# Mutations in a minibinder designed against MobC

The target was the plasmid mobilization relaxosome protein MobC from Bacillota.

Target sequence: MRYKKKESELNHPHFVAVRLSDMELHLLDQSASALGISRSEYLRKMLAEKEIQNRIEIVTDMESLRKLVSEYGKIGSNLNQIARYFNSGGERSLAIESEIHQCIADLFQLRKQVLQLAGETNGSS

Starting binder sequence: MDEKEELARLVNRVSKRFRKHQKSFITFLKSGDSDDLSEWLEEFDEIFEELFEILELYREIYDEEDD

Modelled complex:
Amino acid sequence: MRYKKKESELNHPHFVAVRLSDMELHLLDQSASALGISRSEYLRKMLAEKEIQNRIEIVTDMESLRKLVSEYGKIGSNLNQIARYFNSGGERSLAIESEIHQCIADLFQLRKQVLQLAGETNGSS
Amino acid sequence: MDEKEELARLVNRVSKRFRKHQKSFITFLKSGDSDDLSEWLEEFDEIFEELFEILELYREIYDEEDD
């Protein structure tokens, strides 16, 4: 408990405008009136007291999902093959080394595709 | 410990982690929750790290023959 912030340190310097339907405005007014506070104060309380769930809308077509699931299955199968090779006392093999490199590349591409599905690879860096 | 046995152990561990990671992917697809995506990414990055450890050990075992 290092320090407390004073309530007066909460400053409202930003303005946001939003359009509401008649029903939405009615509900807002009823809710604010029931608490004896302004519309603005009600909205600030809702923001401060509720976590807005971050729900990612996965907008996809079925072909893209099938490809992702297929790629996941292929990578898993390749890892199992590599594991079986070394578990059976596998010797040095350029083919197995190439398979390990391919797994890394495929995983990198799978990661990018899932983030694109989620809208997180927008190129900001 | 035998370095070839350690290599096999690391690959087995990555394979097991990847199967768990597939479950995490399905969980994210069903939920759409950003927390599930974040967990998926953390597990994914761990798998990357383990694969690079495997490559390093593979090179230590087999590229030593250049000397």

All structures and outcomes below were computational predictions of the binding interface, not measurements.

## Ser31Ala and Phe44Tyr

Introducing Ser31Ala and Phe44Tyr decreased the binder's predicted affinity. Position 31 lost its backbone hydrogen bond to target Arg55. In helix 2, Tyr44 kept the packing against target Leu107, Leu110 and Arg111 and bonded to the Leu107 backbone, but hydrogen bonds to target Asn80 and Tyr72 disappeared elsewhere. The starting sequence remained the working design.

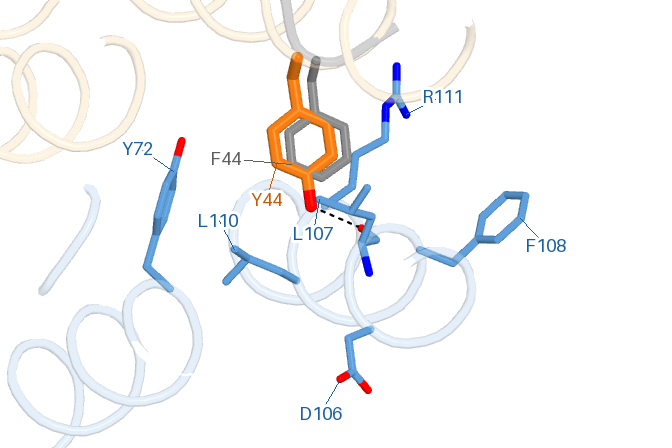
Phe44Tyr near target Leu107, Leu110 and Arg111, with the old side chain gray, the new one orange and target residues blue. Here and below, any dashes link polar atoms that lie close in one sampled model; the text goes by what most predictions agree on, which may be fewer bonds.

## Phe25Met and Gly32Leu

After Phe25Met and Gly32Leu, the binder was predicted to bind more loosely. Phe25 in helix 1 had contacted target Leu68, Tyr72 and Val114, while loop residue Gly32 had paired backbones with target Ile56. The mutant could not be placed reliably, leaving its contacts unknown.

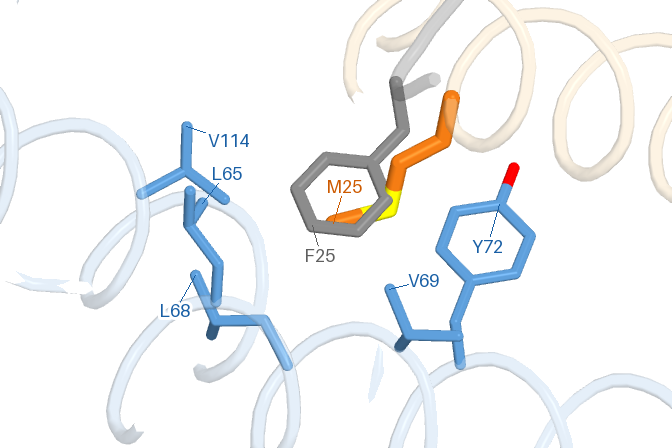
Phe25Met with target Leu68, Tyr72 and Val114.

## Val11Thr and Arg59Tyr

With Val11Thr and Arg59Tyr, the binder was expected to bind much more tightly. Thr11 in helix 1 preserved valine's contacts with target Ile82, Ala83 and Phe86. In helix 2, Arg59 had lacked a stable partner, whereas Tyr59 lay against target Glu97 and hydrogen-bonded to it and His101. This new anchor plausibly drove the gain, although neither mutation was tested alone. Both entered the working design.

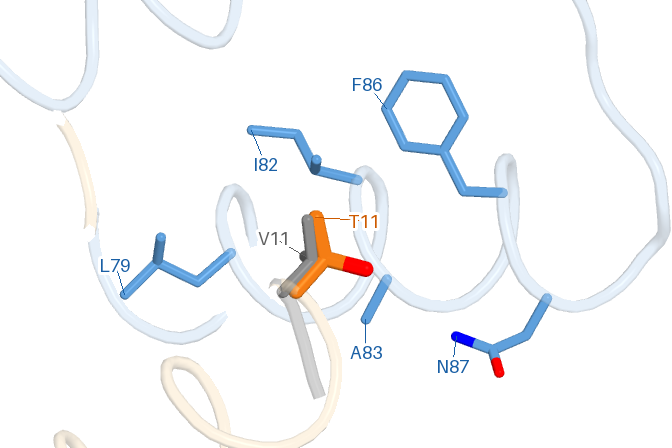
Val11Thr with target Ile82, Ala83 and Phe86.

## Lys4Phe, Tyr59Phe and Asp63Met

When the binder underwent Lys4Phe, Tyr59Phe and Asp63Met, its complex was predicted to form far less readily. Phe4 traded a salt bridge with target Glu91 for contact with Gly90, and Met63 lost a marginal contact with target Arg92. Phe59 still met target Glu97 but lacked the hydroxyl that had bonded to it and His101. These polar losses probably contributed.

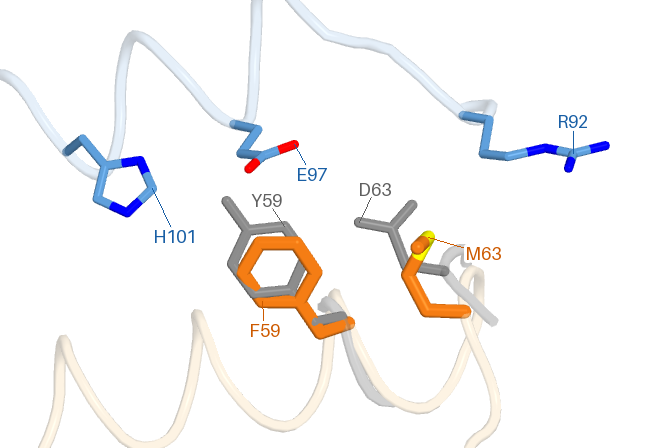
Tyr59Phe and Asp63Met with target Arg92, Glu97 and His101.

## Ala8Glu and Glu49Lys

Introducing Ala8Glu and Glu49Lys lowered the computed affinity. Glu8 stayed against target Phe86 and Asn87 but lost the backbone hydrogen bond to Asn87, and binder Thr11 parted from target Ile82. Position 49 had no lasting target contact in either form. The trial did not separate the mutations' effects.

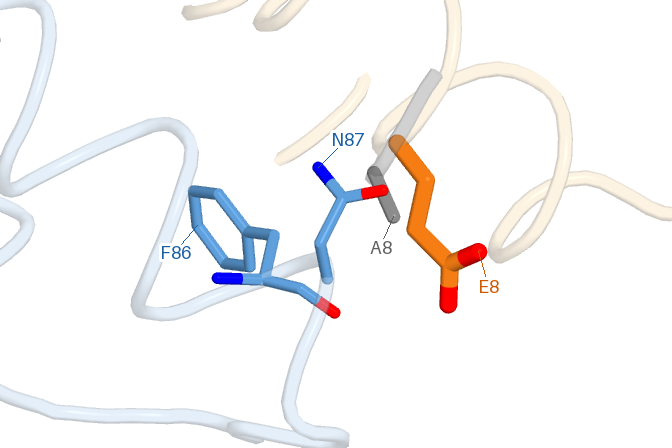
Ala8Glu with target Phe86 and Asn87.

## Ala8Glu and Phe48Ile

After Ala8Glu and Phe48Ile, the binder was predicted to bind about as before. This time Glu8 kept the backbone bond to target Asn87. The smaller Ile48 retained target Leu107 and Phe108 but no longer reached Ile104, a loss perhaps offset by new packing between binder Phe52 and target Phe108.

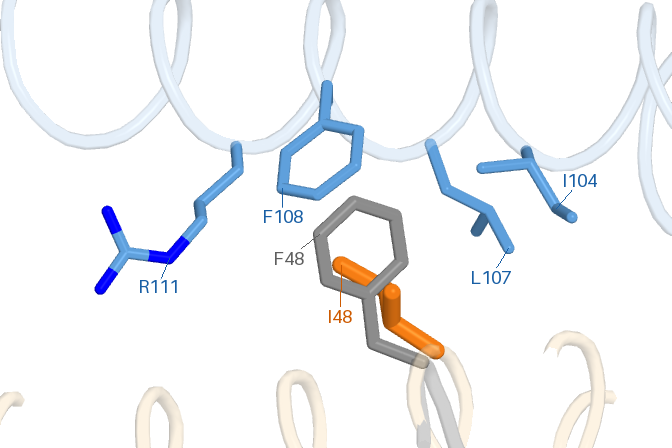
Phe48Ile with target Ile104, Leu107 and Phe108.

## Ser15Ala, His21Asn and Gln22Phe

With Ser15Ala, His21Asn and Gln22Phe, all in helix 1, the binder was expected to bind more tightly. Ala15 touched target Asn80 as well as Leu79. Phe22 kept glutamine's contact with target Tyr72, added a backbone hydrogen bond to it and reached Val69. Asn21 only grazed Tyr72, giving up histidine's hydrogen bond. Added nonpolar packing may have outweighed that loss, and all three mutations joined the working design.

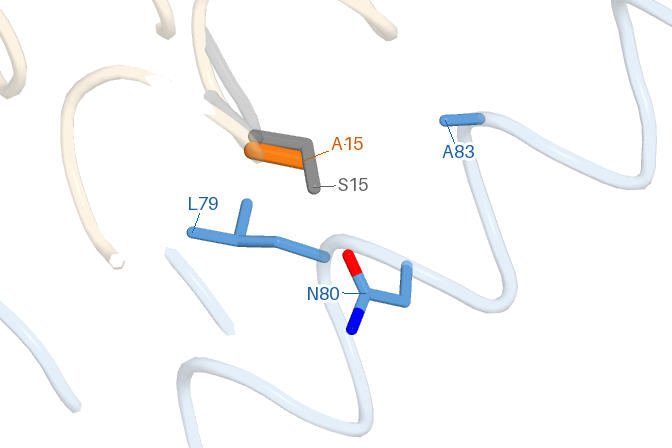
Ser15Ala with target Leu79, Asn80 and Ala83.

## Asp45Tyr and Asp63Asn

Following Asp45Tyr and Asp63Asn, the complex was predicted to form about as readily. The salt bridges from Asp45 to target Arg111 and from Asp63 to target Arg92 vanished, and neither replacement found a stable partner. These bridges appeared dispensable, perhaps because water competes well for exposed charges.

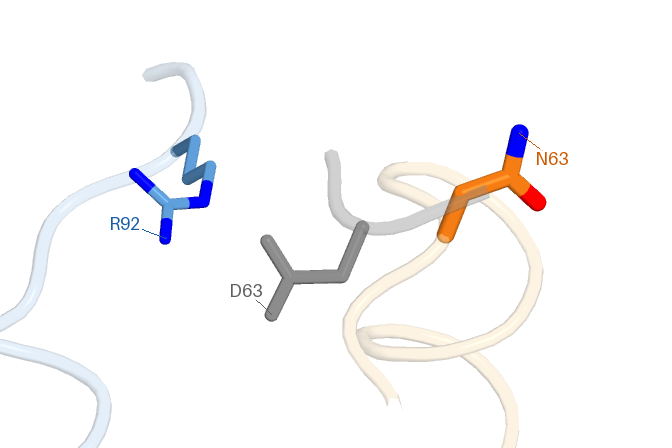
Asp63Asn with target Arg92.

## Phe28Met and Leu51Pro

Introducing Phe28Met and Leu51Pro sharply decreased the predicted affinity. Met28 lost the ring's contacts with target Val114 and Ala118. Pro51 kept target Cys103 and gained Leu107 but lost Leu79 and Ile104. Proline lacks the amide hydrogen that a helix needs, so it may also have strained helix 2.

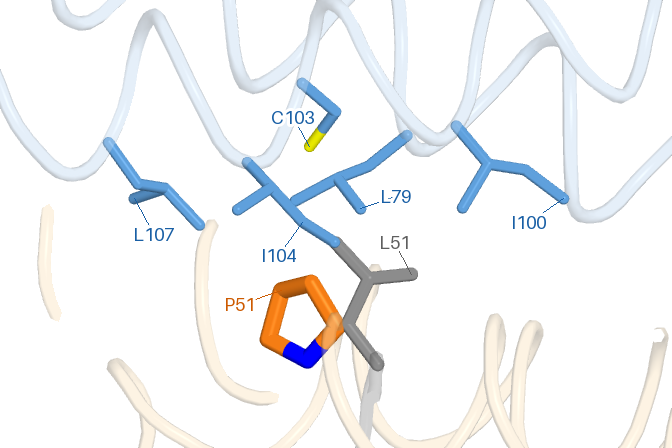
Leu51Pro with target Leu79, Cys103, Ile104 and Leu107.

## Trp40Tyr and Tyr59Glu

After Trp40Tyr and Tyr59Glu, the modelled binding was looser. Tyr40 kept contact with target Val114 and added packing and a hydrogen bond to Tyr72. Glu59, however, lost the bonds to target Glu97 and His101 and placed a negative charge beside Glu97, the likelier cause of the decline.

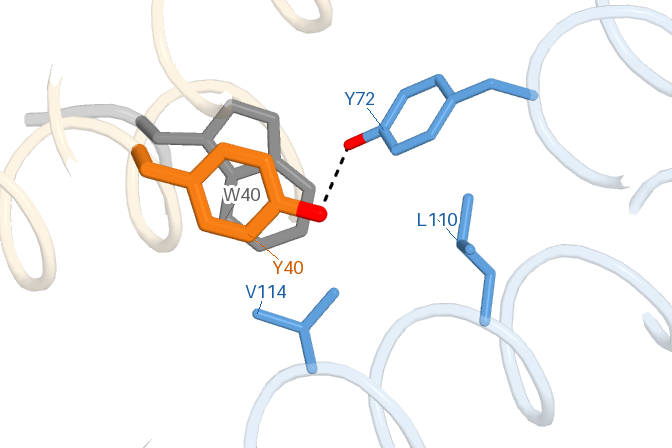
Trp40Tyr with target Tyr72 and Val114.

## Arg19Pro and Tyr62Val

With Arg19Pro and Tyr62Val, the binder was expected to bind about as tightly. Pro19 lost arginine's hydrogen bond to target Asn80, and Val62 kept target Arg92 but not Glu91. The contacts did not explain why helix 1 tolerated this proline.

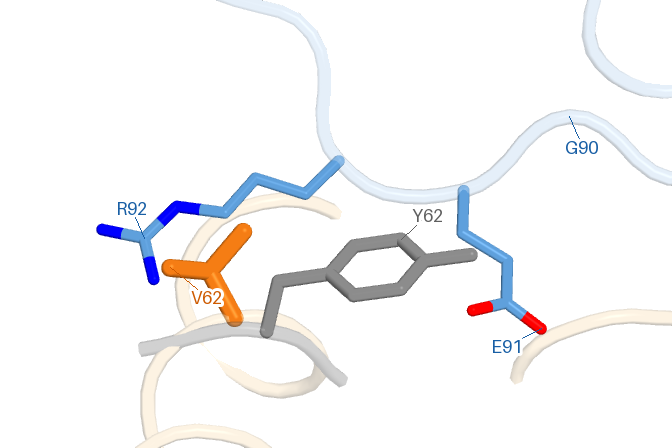
Tyr62Val with target Glu91 and Arg92.

## Lys4Arg, Thr27Lys and Lys30Gly

When the binder underwent Lys4Arg, Thr27Lys and Lys30Gly, its complex was predicted to form about as readily. Arg4 conserved the positive charge and the salt bridge to target Glu91. Positions 27 and 30, late in helix 1, made no persistent target contact before or after.

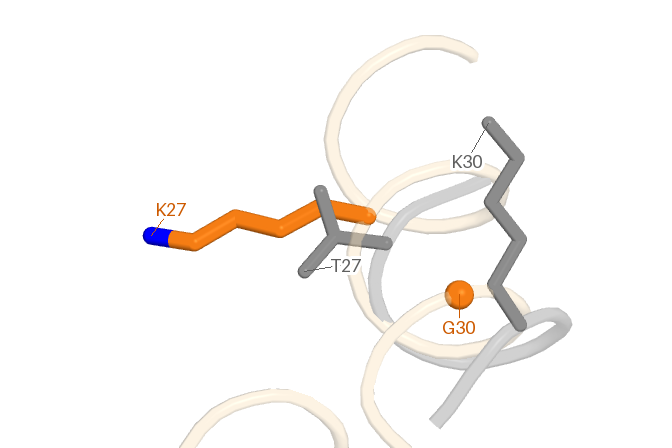
Lys30Gly and Thr27Lys, with the old binder laid onto the new pose and no target residue close enough to draw.

## Phe18Asn and Leu41Gln

Introducing Phe18Asn and Leu41Gln reduced the predicted affinity. Phe18 had spanned target Tyr72, Ile75, Gly76, Leu79 and Leu107, whereas the small, polar Asn18 reached only Leu79. Gln41 retained leucine's contact with target Arg111, so the vacated hydrophobic patch was the more probable cause.

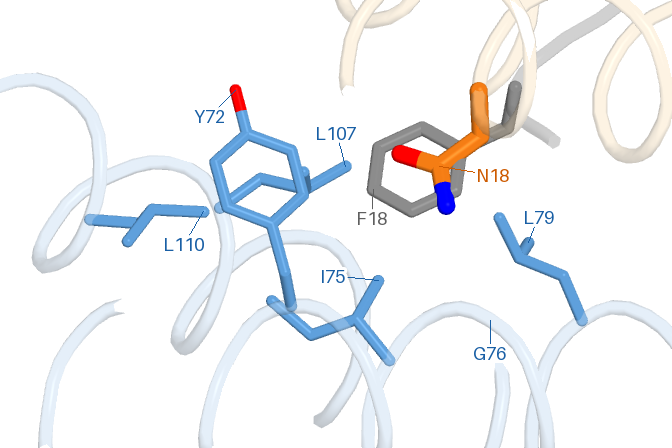
Phe18Asn with target Tyr72, Ile75, Gly76, Leu79 and Leu107.

## Lys4Arg, Phe28Trp and Tyr62Phe

After Lys4Arg, Phe28Trp and Tyr62Phe, the binder was predicted to bind much as before. Arg4 again paired with target Glu91, and Trp28 shifted from target Val114 to Leu117 while keeping Ala118. Phe62 preserved the packing against target Glu91 and Arg92, suggesting that the hydroxyl there was unnecessary.

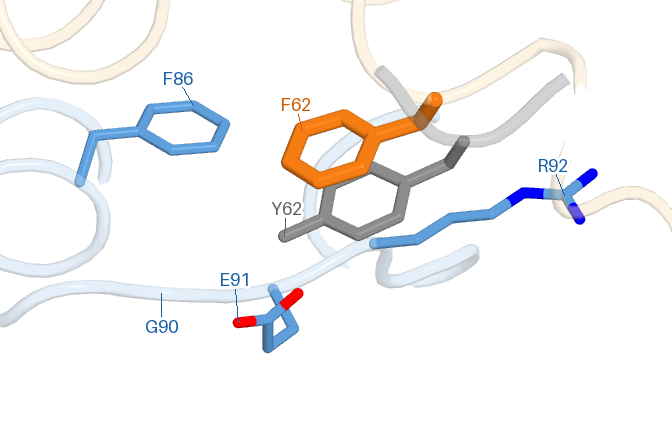
Tyr62Phe with target Glu91 and Arg92.

## Leu7His, Asn12Asp and Tyr62His

With Leu7His, Asn12Asp and Tyr62His, the binder was expected to bind less tightly. His7 still met target Phe86, and Asp12 turned a glancing contact with target Asn87 into a hydrogen bond, but His62 disengaged from target Glu91 and Arg92. That loss, or greater polarity beside Phe86, may have been responsible.

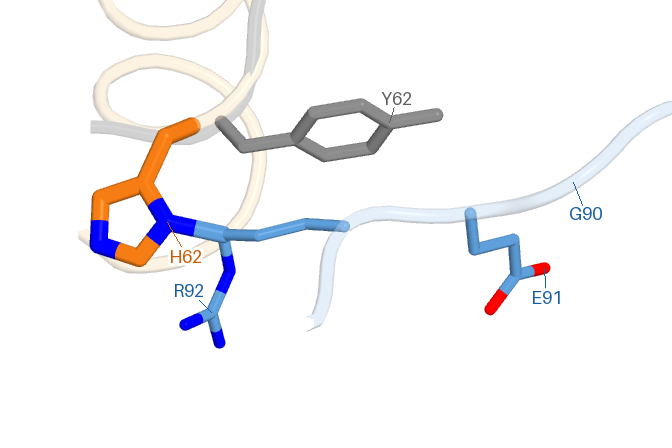
Tyr62His with target Gly90, Glu91 and Arg92.

## Ala8Leu and Leu51Met

Following Ala8Leu and Leu51Met, the modelled complex formed about as readily. Leu8 stayed against target Phe86 and Asn87 without the backbone hydrogen bond, suggesting that this bond was not essential. The flexible, nonpolar Met51 retained target Leu79, Cys103 and Ile104 and added Leu107.

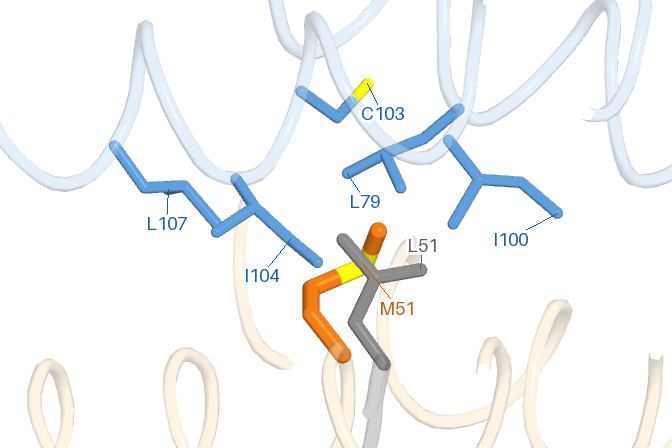
Leu51Met with target Leu79, Cys103, Ile104 and Leu107.

## Phe18Tyr and Leu55Tyr

Introducing Phe18Tyr and Leu55Tyr left the predicted affinity essentially unchanged. Both tyrosines preserved the earlier packing, with Tyr18 also bonding to the backbone of target Tyr72. Tyr55 gained a hydrogen bond to target His101 as binder Tyr59 lost its own, possibly an even exchange.

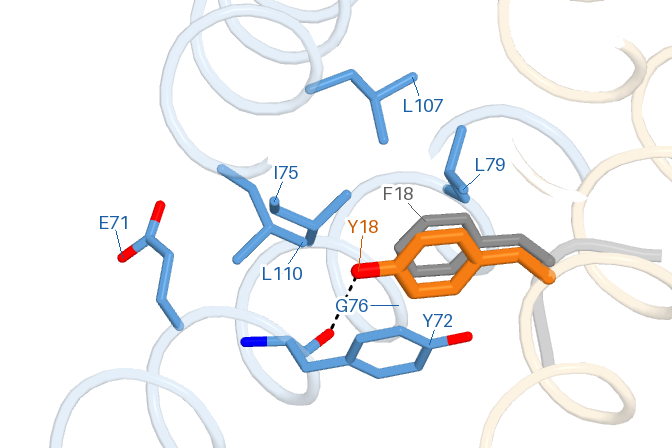
Phe18Tyr with target Tyr72, Ile75, Leu79 and Leu107.

## The final design and what the predictions favored

The best design carried Val11Thr, Ser15Ala, His21Asn, Gln22Phe and Arg59Tyr, and was predicted to bind far more tightly than the starting binder.

Final sequence: MDEKEELARLTNRVAKRFRKNFKSFITFLKSGDSDDLSEWLEEFDEIFEELFEILELYYEIYDEEDD

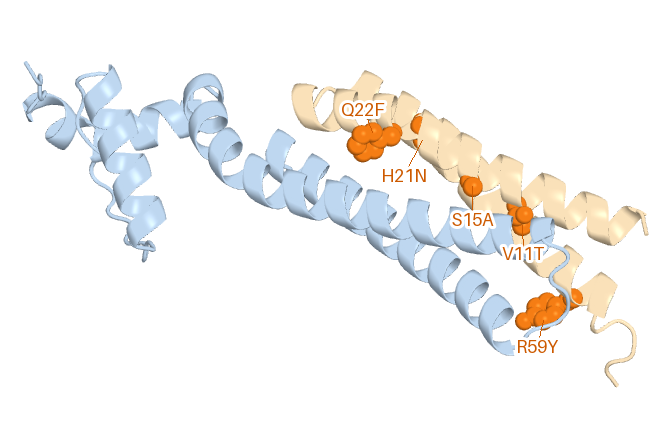
The final complex, with the target pale blue, the binder pale orange and side chains that differ from the start as orange spheres.

The predictions favored a largely hydrophobic face spread over both binder helices, although every trial combined mutations and individual roles remained inferences. Aromatic rings at binder positions 18, 22 and 25 covered the region around target Tyr72, and another at 28 lay against target Ala118. Nonpolar side chains at binder positions 48 and 51 met the patch around target Ile104 and Leu107, with isoleucine and methionine tolerated, respectively. Small residues at binder positions 11 and 15 fitted along target Leu79 to Phe86.

Among polar contacts, the predictions favored tyrosine at binder position 59, facing target Glu97 and His101, and a positive residue at 4, facing target Glu91. The salt bridges from binder positions 45 and 63 appeared optional, and position 62 accepted tyrosine, phenylalanine or valine. The binder changes to avoid were removing the hydroxyl or adding negative charge at 59, a small polar residue at 18 and proline at 51. Methionine at 25 or 28 and histidine at 7 or 62 also accompanied weaker predicted binding.